Biochemist: The target is HPr, a bacterial phosphocarrier protein.

Its sequence: MGYEPGMKFGEKRAPVSAQREVRITNKLGLHARPAAQFVKRANSFRSEIWIVKEGKRYSVASLIDVLRANLDCGATATLEAHGVDAEEALEQLEKLLAEFHEEDDV

The starting antibody Fv: VH: QVQLQQSGPRLVRPSQTLSLTCAISGDSSSADFSLYSWIRQSPSRGLEWLGRTLVEFTNLNDYAVSVKSRITVNPDTSRNQFTLQLNSVTPEDTALYYCARKEIYIDKKPRVYWGQGTLVTVSS VL: QSALTQPASVSGSPGQSITISCTGTSSLLGEDSYVSWYQQHPDKAPKVLLYDVSKRSSGVSSRFSGSKSGNTASLTISGLQAEDQADYHCSSLDSSKSRVFGGGTKLTVL

Predicted starting complex, target first:
């Protein structure tokens, strides 16, 4: 799936690096189910993606890593991506973070 | 139908370790993730959430501050059960203890199942 | 004593509306607080009625509604029915994200 106008037949897109600052806005933060939804969406992209918070990197391929990032309501972090779809991935993940609704976590 | 069956002692002496088991039966294979929790209830303190663990990932526990130094919640997937251990109990730990299993589905709302409750008395 | 305060009991007749209050500190019930309400029938485990102040859990009747103003959350049950007779618990999260429950309110339907 080509994003760029003028991409020639058979040419593969070069990997790019991208980053985007995000803020967690849902009241319970990126806990159990929202974290699992985030991981599932992140893994649908071809890029390698990380959460960077307070100098530490957490792989979004791992639910454990995402939960260990401790992204509570109001937390800020940087999403970093490298791959052919890096910019689209970060845009879609930022939108997903903004769309989370809460369920009771009992 | 998922069911949670609790077992364990009903009387424990002060300073001992309280151990309770929650056995899970029925079909739960469709959940994407499971959280196992312990909650207790007493007349003086009402309902108290004690802690939880994520079954699929063994070191992801979250415990209430009030019991954090004394509590362990252990899943045992080979026996389809999970346990509570609460060390150094006092009479303030006398309560009706519930286990709960929250089944997380990525594409639909979670389901929650509770055990029947186990009344534990801590007394000399 | 619970950090969330509820009346010990309330009563009403079939068809009436009743409200159960839950008060606490701003850290528990302030502007961005996450409030849930649980129903507990005798000898049964609690179940969630409302979450995030006013959202109903699956299968919960629209007769149950919730609100929050200042440091007070409220559960309102309209059109009371005999099966509503139960204990009701409010809950919120403290600064450590631990769940805190109110002391519970016994609802009697006359």
């Amino acid at each position: 799936m080509g994003y760029e106008p003028g991409m020639k037949f058979g040419e593969k897109r070069a990997p790019v690096s991208a980053q985007r600052e995000v803020r967690i806005t849902n009241k319970l933060g990126l806990h159990a189910r929202p974290a699992a939804q985030f991981v599932k969406r992140a893994n649908s992209f071809r890029s390698e993606i990380w959460i960077v918070k307070e100098g530490k990197r957490y792989s979004v391929a791992s639910l454990i890593d995402v939960l260990r990032a401790n992204l509570d309501c109001g937390a800020t972090a940087t999403l970093e991506a490298h791959g052919v779809d890096a910019e689209e991935a970060l845009e879609q993940l930022e939108k997903l973070l903004a769309e989370f609704h809460e369920e009771d976590d009992v | 139908q998922v069911q949670l069956q609790q077992s364990g002692p009903r009387l424990v002496r002060p300073s001992q370790t309280l151990s309770l088991t929650c056995a899970i039966s029925g079909d739960s294979s469709s959940a994407d993730f499971s959280l196992y929790s312990w909650i207790r209830q007493s007349p003086s303190r009402g309902l108290e959430w004690l802690g939880r663990t994520l079954v699929e990932f063994t070191n992801l526990n979250d415990y209430a501050v009030s019991v954090k130094s004394r509590i362990t919640v252990n899943p045992d997937t080979s026996r389809n059960q999970f346990t509570l251990q609460l060390n150094s109990v006092t009479p303030e730990d006398t309560a009706l203890y519930y286990c709960a299993r929250k089944e997380i589905y990525i594409d639909k709302k979670p389901r929650v199942y509770w055990g029947q409750g186990t009344l534990v008395t801590v007394s000399s | 004593q619970s950090a969330l305060t509820q009346p010990a009991s309330v009563s009403g007749s079939p068809g009436q509306s009743i409200t159960i209050s839950c008060t606490g500190t701003s850290s528990l019930l302030g502007e961005d607080s996450y409030v849930s309400w649980y129903q507990q029938h005798p000898d049964k485990a609690p179940k969630v009625l409302l979450y995030d102040v006013s959202k109903r859990s699956s299968g919960v009747s629209s007769r149950f509604s919730g609100s929050k103003s200042g440091n007070t959350a409220s559960l309102t049950i309209s059109g009371l029915q005999a099966e509503d007779q139960a204990d009701y618990h409010c809950s919120s999260l403290d600064s450590s994200k631990s769940r805190v429950f109110g002391g519970g309110t016994k609802l009697t339907v006359l």

Where is the site?

Structural biologist: It spans a helical face around Arg33, Lys40 and Leu63 to Arg68, loop residues including Lys27 and Ala32, and an acidic tail ending at Val106. Target residues are unprefixed; H: and L: mark the binder's heavy and light chains, each numbered sequentially. All structures and outcomes here are computed, not measured.

Biochemist: Say whether L:S33R raises binding.

Structural biologist: It doesn't; predicted binding falls. The backbone of L:Ser33, in CDR-L1, hydrogen-bonds to Lys27. The variant has no reliable pose, but arginine might repel that lysine.

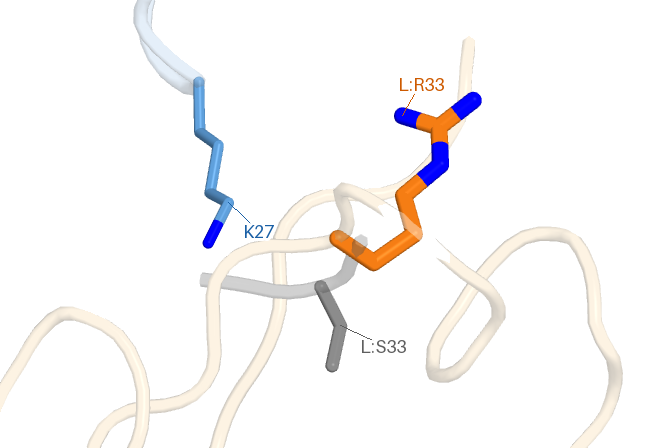
L:S33R beside Lys27, with the old side chain gray, the new orange and target residues blue. The close-ups each come from a single predicted structure, whose polar contacts are dashed; a bond that most other predictions lack is treated as absent in the text.

Biochemist: Would H:D107Y make the binder better?

Structural biologist: Probably not; it looks far worse. H:Asp107, in CDR-H3, forms a salt bridge with Lys40. Tyrosine's placement is uncertain, but a neutral ring cannot keep that pairing.

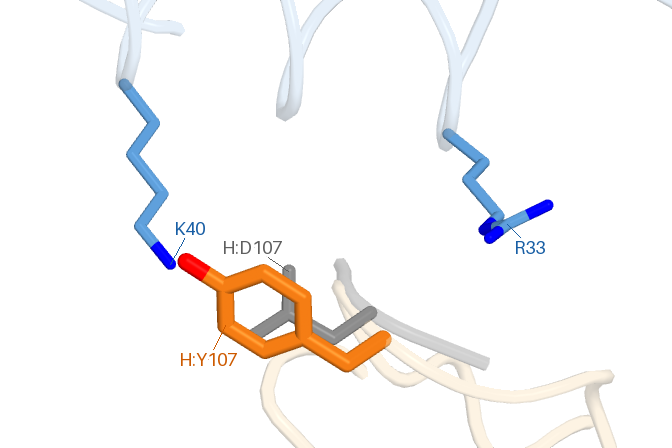
H:D107Y overlaid on the earlier pose, near Arg33 and Lys40.

Biochemist: What happens to binding with H:I104E/H:P110N/L:S33A?

Structural biologist: It is predicted to get much weaker. H:Ile104 lay against Arg33, H:Pro110 grazed Glu103, and L:Ser33 bonded to Lys27. Losing proline may loosen CDR-H3, but no dependable structure emerges.

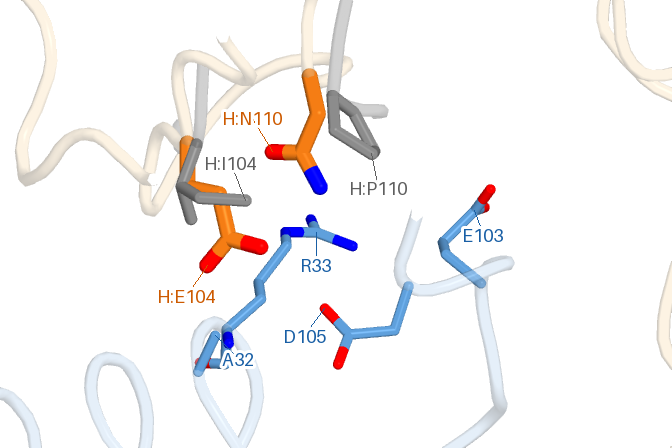
H:I104E/H:P110N on the earlier pose, with Ala32, Arg33, Glu103 and Asp105.

Biochemist: Say whether H:N59W/H:K108W/L:K55N raises binding.

Structural biologist: No, modelled binding drops sharply. H:Lys108 hydrogen-bonded to Arg33 through its backbone, while H:Asn59 and L:Lys55 only brushed Arg68 and Glu102. The tryptophans may be too bulky, though their positions are unresolved.

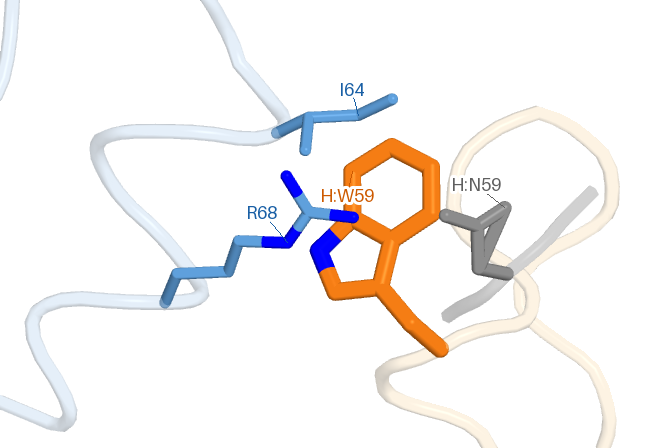
H:N59W on the earlier pose, near Ile64 and Arg68.

Biochemist: Would H:K109P/L:Y34A/L:L93V make it better?

Structural biologist: Probably not; it looks worse. H:Lys109 skimmed Arg33, L:Leu93 met Leu28, and L:Tyr34 covered Lys27, Leu28 and Glu102 while bonding to Glu103's backbone. Removing that ring could be costly, but the new arrangement is unclear.

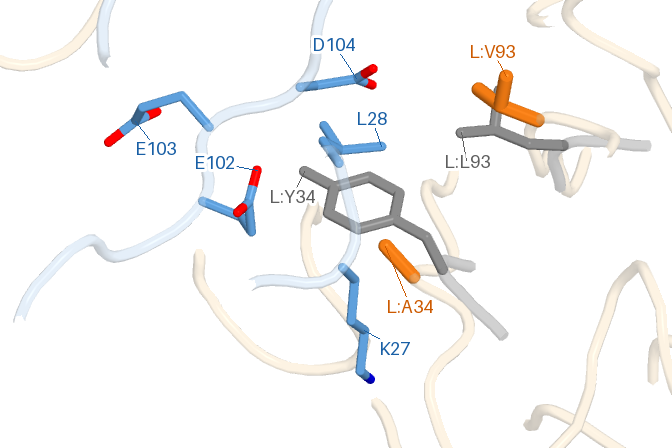
L:Y34A/L:L93V on the earlier pose, with Lys27, Leu28, Glu102 and Glu103.

Biochemist: What happens if we go with H:K102Y/L:D52W/L:R99Y?

Structural biologist: Computed binding gets much weaker. H:Lys102 paired with Asp105, L:Asp52 paired with Lys27, and L:Arg99 touched Val106. There is no trustworthy pose, but trading complementary charges for aromatics plausibly hurts.

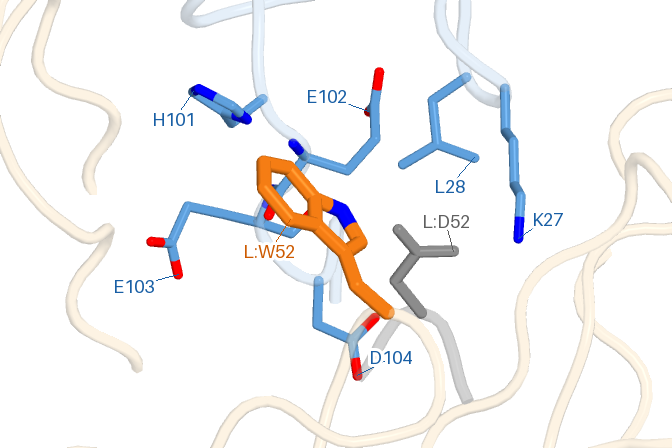
L:D52W on the earlier pose, near Lys27, Leu28 and His101 to Asp104.

Biochemist: Say whether H:R52N/H:I104N/H:Y105F raises binding.

Structural biologist: It doesn't; the model lowers it. H:Arg52 grazed Asp105, H:Ile104 rested on Arg33, and H:Tyr105's backbone bonded to that arginine. Asparagine offers less nonpolar surface than isoleucine, though the new contacts are too uncertain to assign blame.

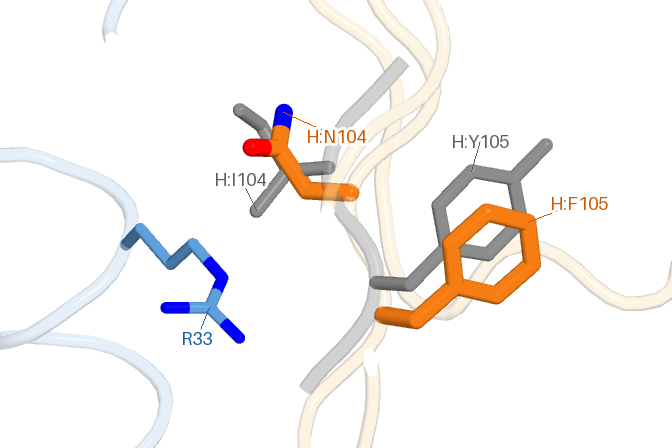
H:I104N/H:Y105F beside Arg33.

Biochemist: Would H:I106D/H:K108E/L:D52E improve the binder?

Structural biologist: Probably not; it looks far worse. H:Ile106 sat against Ala36 and Lys40, H:Lys108's backbone bonded to Arg33, and L:Asp52 paired with Lys27. No pose is convincing, but burying aspartate in place of isoleucine may be expensive.

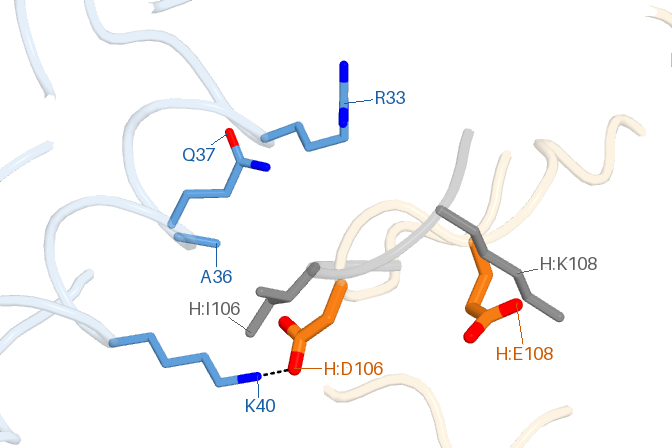
H:I106D/H:K108E with Arg33, Ala36, Gln37 and Lys40.

Biochemist: What happens to binding with H:F33V/H:L35Y/H:K108E?

Structural biologist: It is predicted to improve, and this becomes the running best. In CDR-H1, H:Phe33 touched Ala36 and Leu63; valine meets the hydrophobic patch of Leu63, Ile64 and Leu67. H:Leu35 hardly reached Ala32, whereas tyrosine presses against it and hydrogen-bonds to its backbone. H:Glu108 keeps the backbone bond to Arg33.

The pose shifts, bringing H:Leu54, H:Glu56 and H:Phe57 onto Leu67, Ile64 and Arg68 respectively, while H:Ile104 leaves Arg33. The CDR-H1 pair may seat the binder better, but neither replacement is isolated.

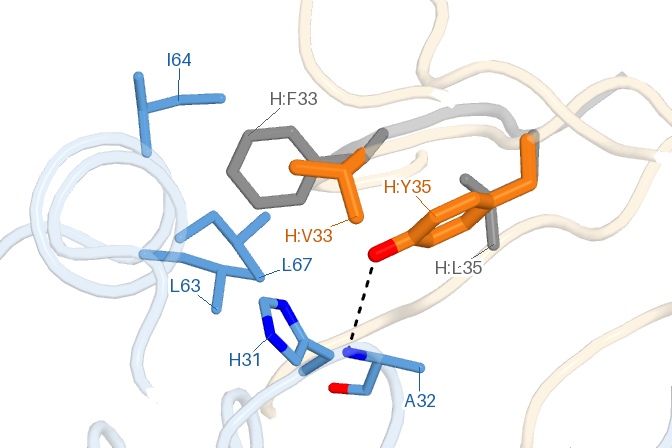
H:F33V/H:L35Y, the old binder overlaid on the new pose, with Ala32, Leu63, Ile64 and Leu67.

Biochemist: Say whether adding H:Y105R/L:D52G/L:D94T raises binding.

Structural biologist: No, predicted binding declines. L:Asp52 now rests on His101, and glycine gives that up, merely brushing Glu102. The other positions are marginal before and after, so the lost packing may matter.

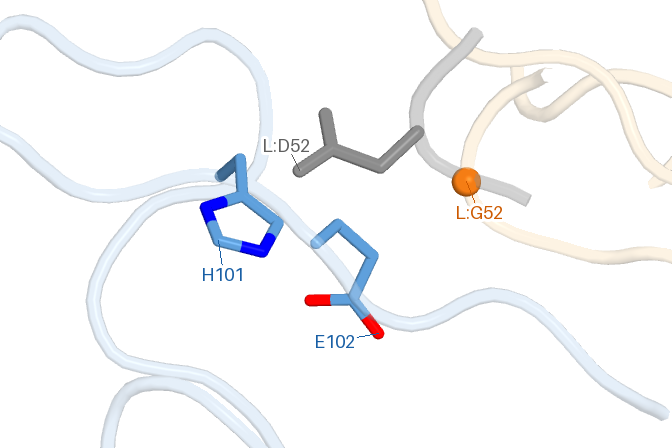
L:D52G near His101 and Glu102.

Biochemist: Would H:I104R make the binder better?

Structural biologist: Probably not; it looks far worse. H:Ile104 now sits against Ala32. Arginine cannot be placed reliably, but variants carrying glutamate or asparagine here also lost, suggesting a need for a nonpolar side chain.

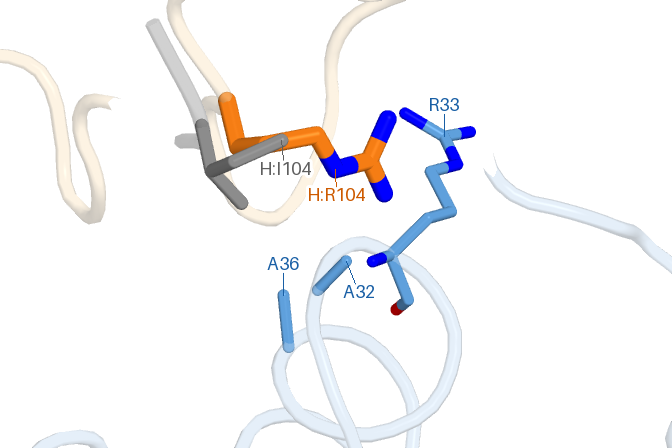
H:I104R on the earlier pose, with Ala32, Arg33 and Ala36.

Biochemist: What happens if we go with L:L93V alone?

Structural biologist: Modelled binding improves, so it joins the running best. Valine, in CDR-L3, keeps leucine's backbone bond to Lys27 and contact with Leu28, and adds Glu102. The shorter side chain may allow a closer fit. It appeared in an earlier losing variant, where its companions or the different background may have hidden its benefit.

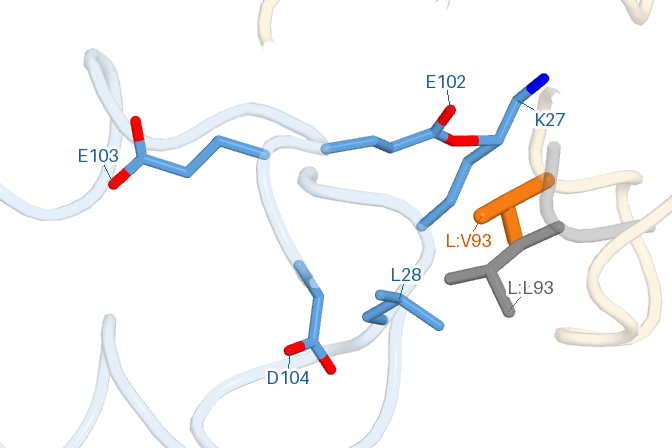
L:L93V with Lys27, Leu28 and Glu102.

Biochemist: Say whether H:F57D/H:A100F/L:S96N raises binding.

Structural biologist: It does in the prediction, and all three carry forward. H:Phe57, in CDR-H2, lay on Ile64; aspartate instead forms a salt bridge with Arg68. H:Ala100 scarcely reached Val106, while the larger phenylalanine packs against it, although H:Ser37 and H:Ile39 lose their contacts there. Neither L:Ser96 nor L:Asn96 steadily touches the target. The new charge pair and packing are both plausible contributors.

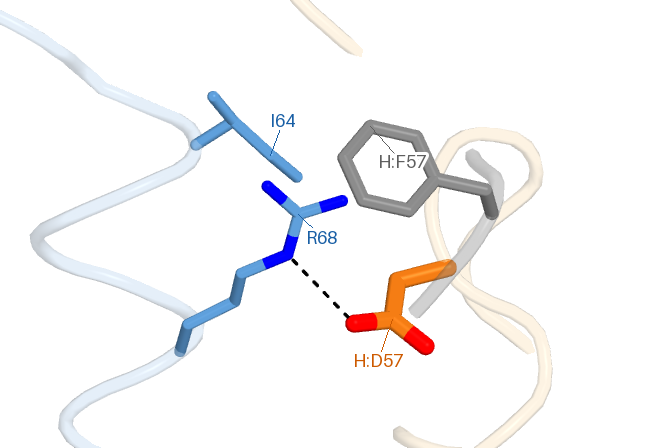
H:F57D with Ile64 and Arg68.

Biochemist: Would H:L60Q/L:S36Y/L:Y51F make it better?

Structural biologist: Probably not; it looks worse. H:Leu60 lies across Leu67, Arg68 and Asn70, which glutamine only skims. L:Tyr36 keeps serine's Asp104 contact and adds Asp105 and a bond to Glu102's backbone, and L:Phe51 gains Glu103, but L:Arg99 loses its salt bridge to Asp104. The losses apparently outweigh the gains.

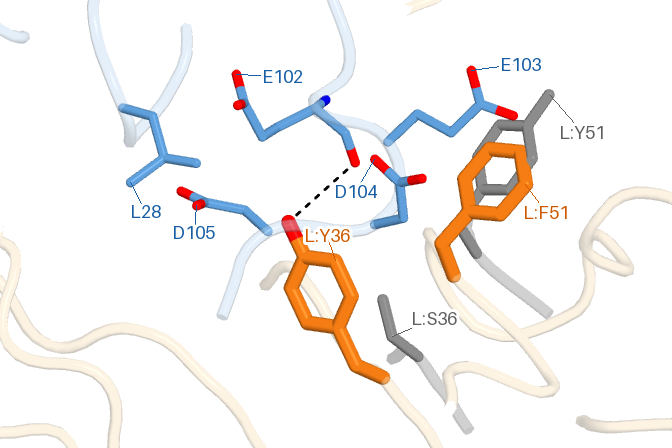
L:S36Y/L:Y51F with Leu28 and Glu102 to Asp105.

Biochemist: What happens to binding with H:R52T/L:S33E/L:Y34S?

Structural biologist: Nothing really; it is predicted to be roughly unchanged, so the running best stays. L:Glu33 turns serine's hydrogen bond with Lys27 into a salt bridge, while L:Ser34 keeps tyrosine's Glu102 contact but loses His101. H:Thr52 gives up only faint contacts. Gain and loss may cancel.

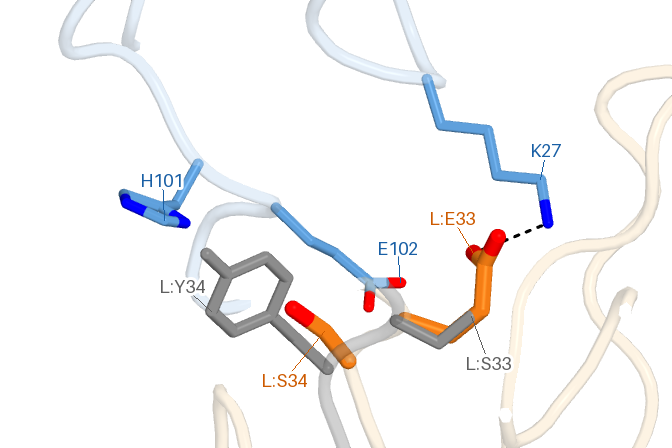
L:S33E/L:Y34S with Lys27, His101 and Glu102.

Biochemist: Say whether H:L60Y raises binding.

Structural biologist: It doesn't; computed binding falls steeply. Tyrosine keeps leucine's contact with Arg68 but loses Leu67 and Asn70, and H:Tyr35's bond to Ala32 disappears. Together with the glutamine variant, this suggests the spot suits an aliphatic side chain of leucine's size.

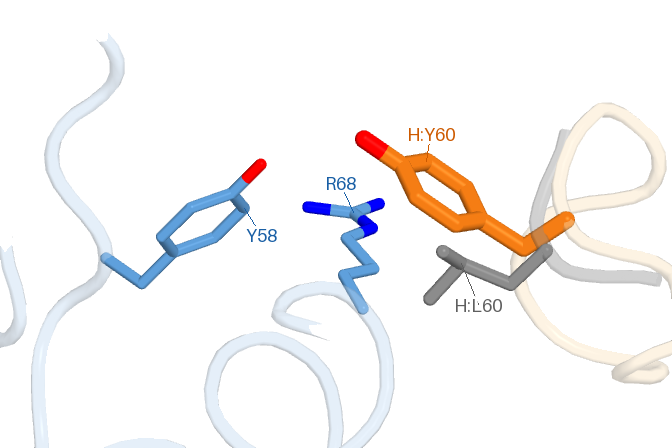
H:L60Y, the old binder overlaid on the new pose, with Tyr58 and Arg68.

Biochemist: Would H:V33Y make the binder better?

Structural biologist: Probably not; it looks far worse. Tyrosine retains Leu63 and Leu67 and bonds to Ala32's backbone, but the pose shifts. Although CDR-H3 gains contacts, H:Tyr35 loses Ala32 and H:Leu54 loses Leu67. A ring here seems to compete with H:Tyr35 for space.

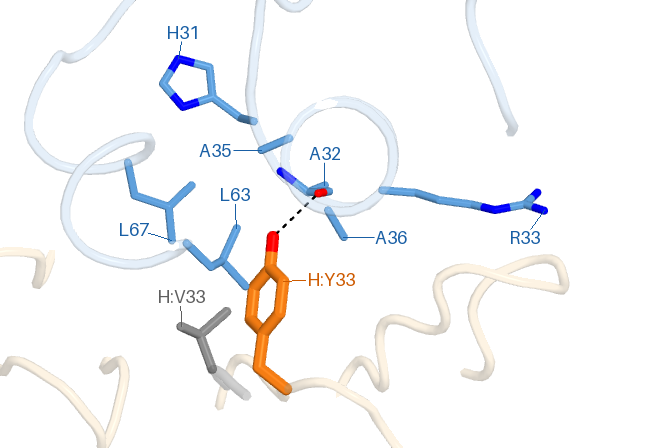
H:V33Y with Ala32, Ala36, Leu63 and Leu67.

Biochemist: What happens if we go with H:D57L/H:D107F/H:P110S?

Structural biologist: Expected binding gets much weaker. H:Leu57 touches Ile64, Leu67 and Arg68 but forfeits the salt bridge. H:Phe107 leans on Lys40, which aspartate only grazed in this pose, and H:Ser110 largely loses proline's contact with Arg33. Extra hydrophobic contact apparently cannot replace the charge pair and proline's rigidity, though their effects aren't separated.

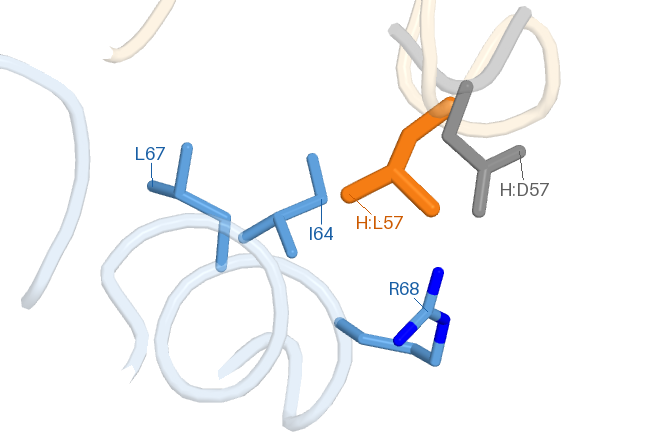
H:D57L with Ile64, Leu67 and Arg68.

Biochemist: Which design is best overall?

Structural biologist: The one carrying H:F33V/H:L35Y/H:F57D/H:A100F/H:K108E/L:L93V/L:S96N. It is predicted to bind far better than the start, with a confidently modelled interface.

Its sequence: VH: QVQLQQSGPRLVRPSQTLSLTCAISGDSSSADVSYYSWIRQSPSRGLEWLGRTLVEDTNLNDYAVSVKSRITVNPDTSRNQFTLQLNSVTPEDTALYYCFRKEIYIDEKPRVYWGQGTLVTVSS VL: QSALTQPASVSGSPGQSITISCTGTSSLLGEDSYVSWYQQHPDKAPKVLLYDVSKRSSGVSSRFSGSKSGNTASLTISGLQAEDQADYHCSSVDSNKSRVFGGGTKLTVL

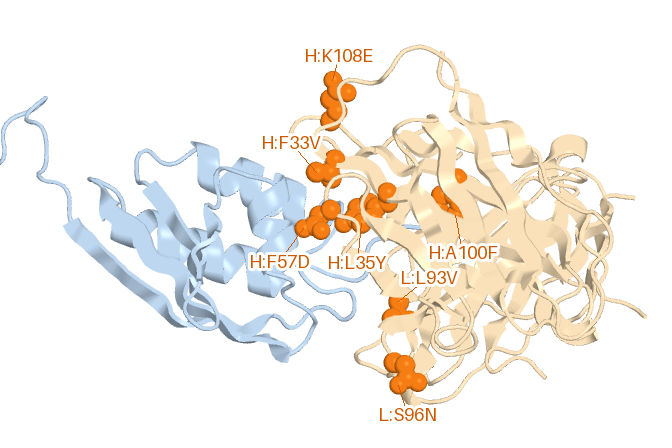
The final complex, with the target pale blue, the binder pale orange and the replaced side chains as orange spheres.

Biochemist: What does this target want from a binder?

Structural biologist: The predictions favor aliphatic side chains against the Leu63 and Leu67 patch, supplied by H:Val33, H:Leu54 and H:Leu60, with acidic H:Asp57 pairing with Arg68 alongside. Ala32 takes a hydrogen-bonding ring, H:Tyr35, and nonpolar H:Ile104. H:Ile106 covers Val39, Lys40 and Leu63, and H:Pro110 meets Arg33.

At the tail, they favor positive charges, H:Lys102 for Asp105 and L:Arg99 for Asp104, and aromatics around Val106: H:Phe100, H:Trp114 and L:Tyr38. Compact L:Val93 suits Leu28, and L:Ser33 offers Lys27 a hydrogen bond.

The clearest things to avoid are tyrosine in place of H:Val33 or H:Leu60, arginine in place of H:Ile104 and, at least in the starting pose, L:S33R and H:D107Y. Preferences drawn from combined replacements are less certain, and a new contact may not pay when it displaces an existing one.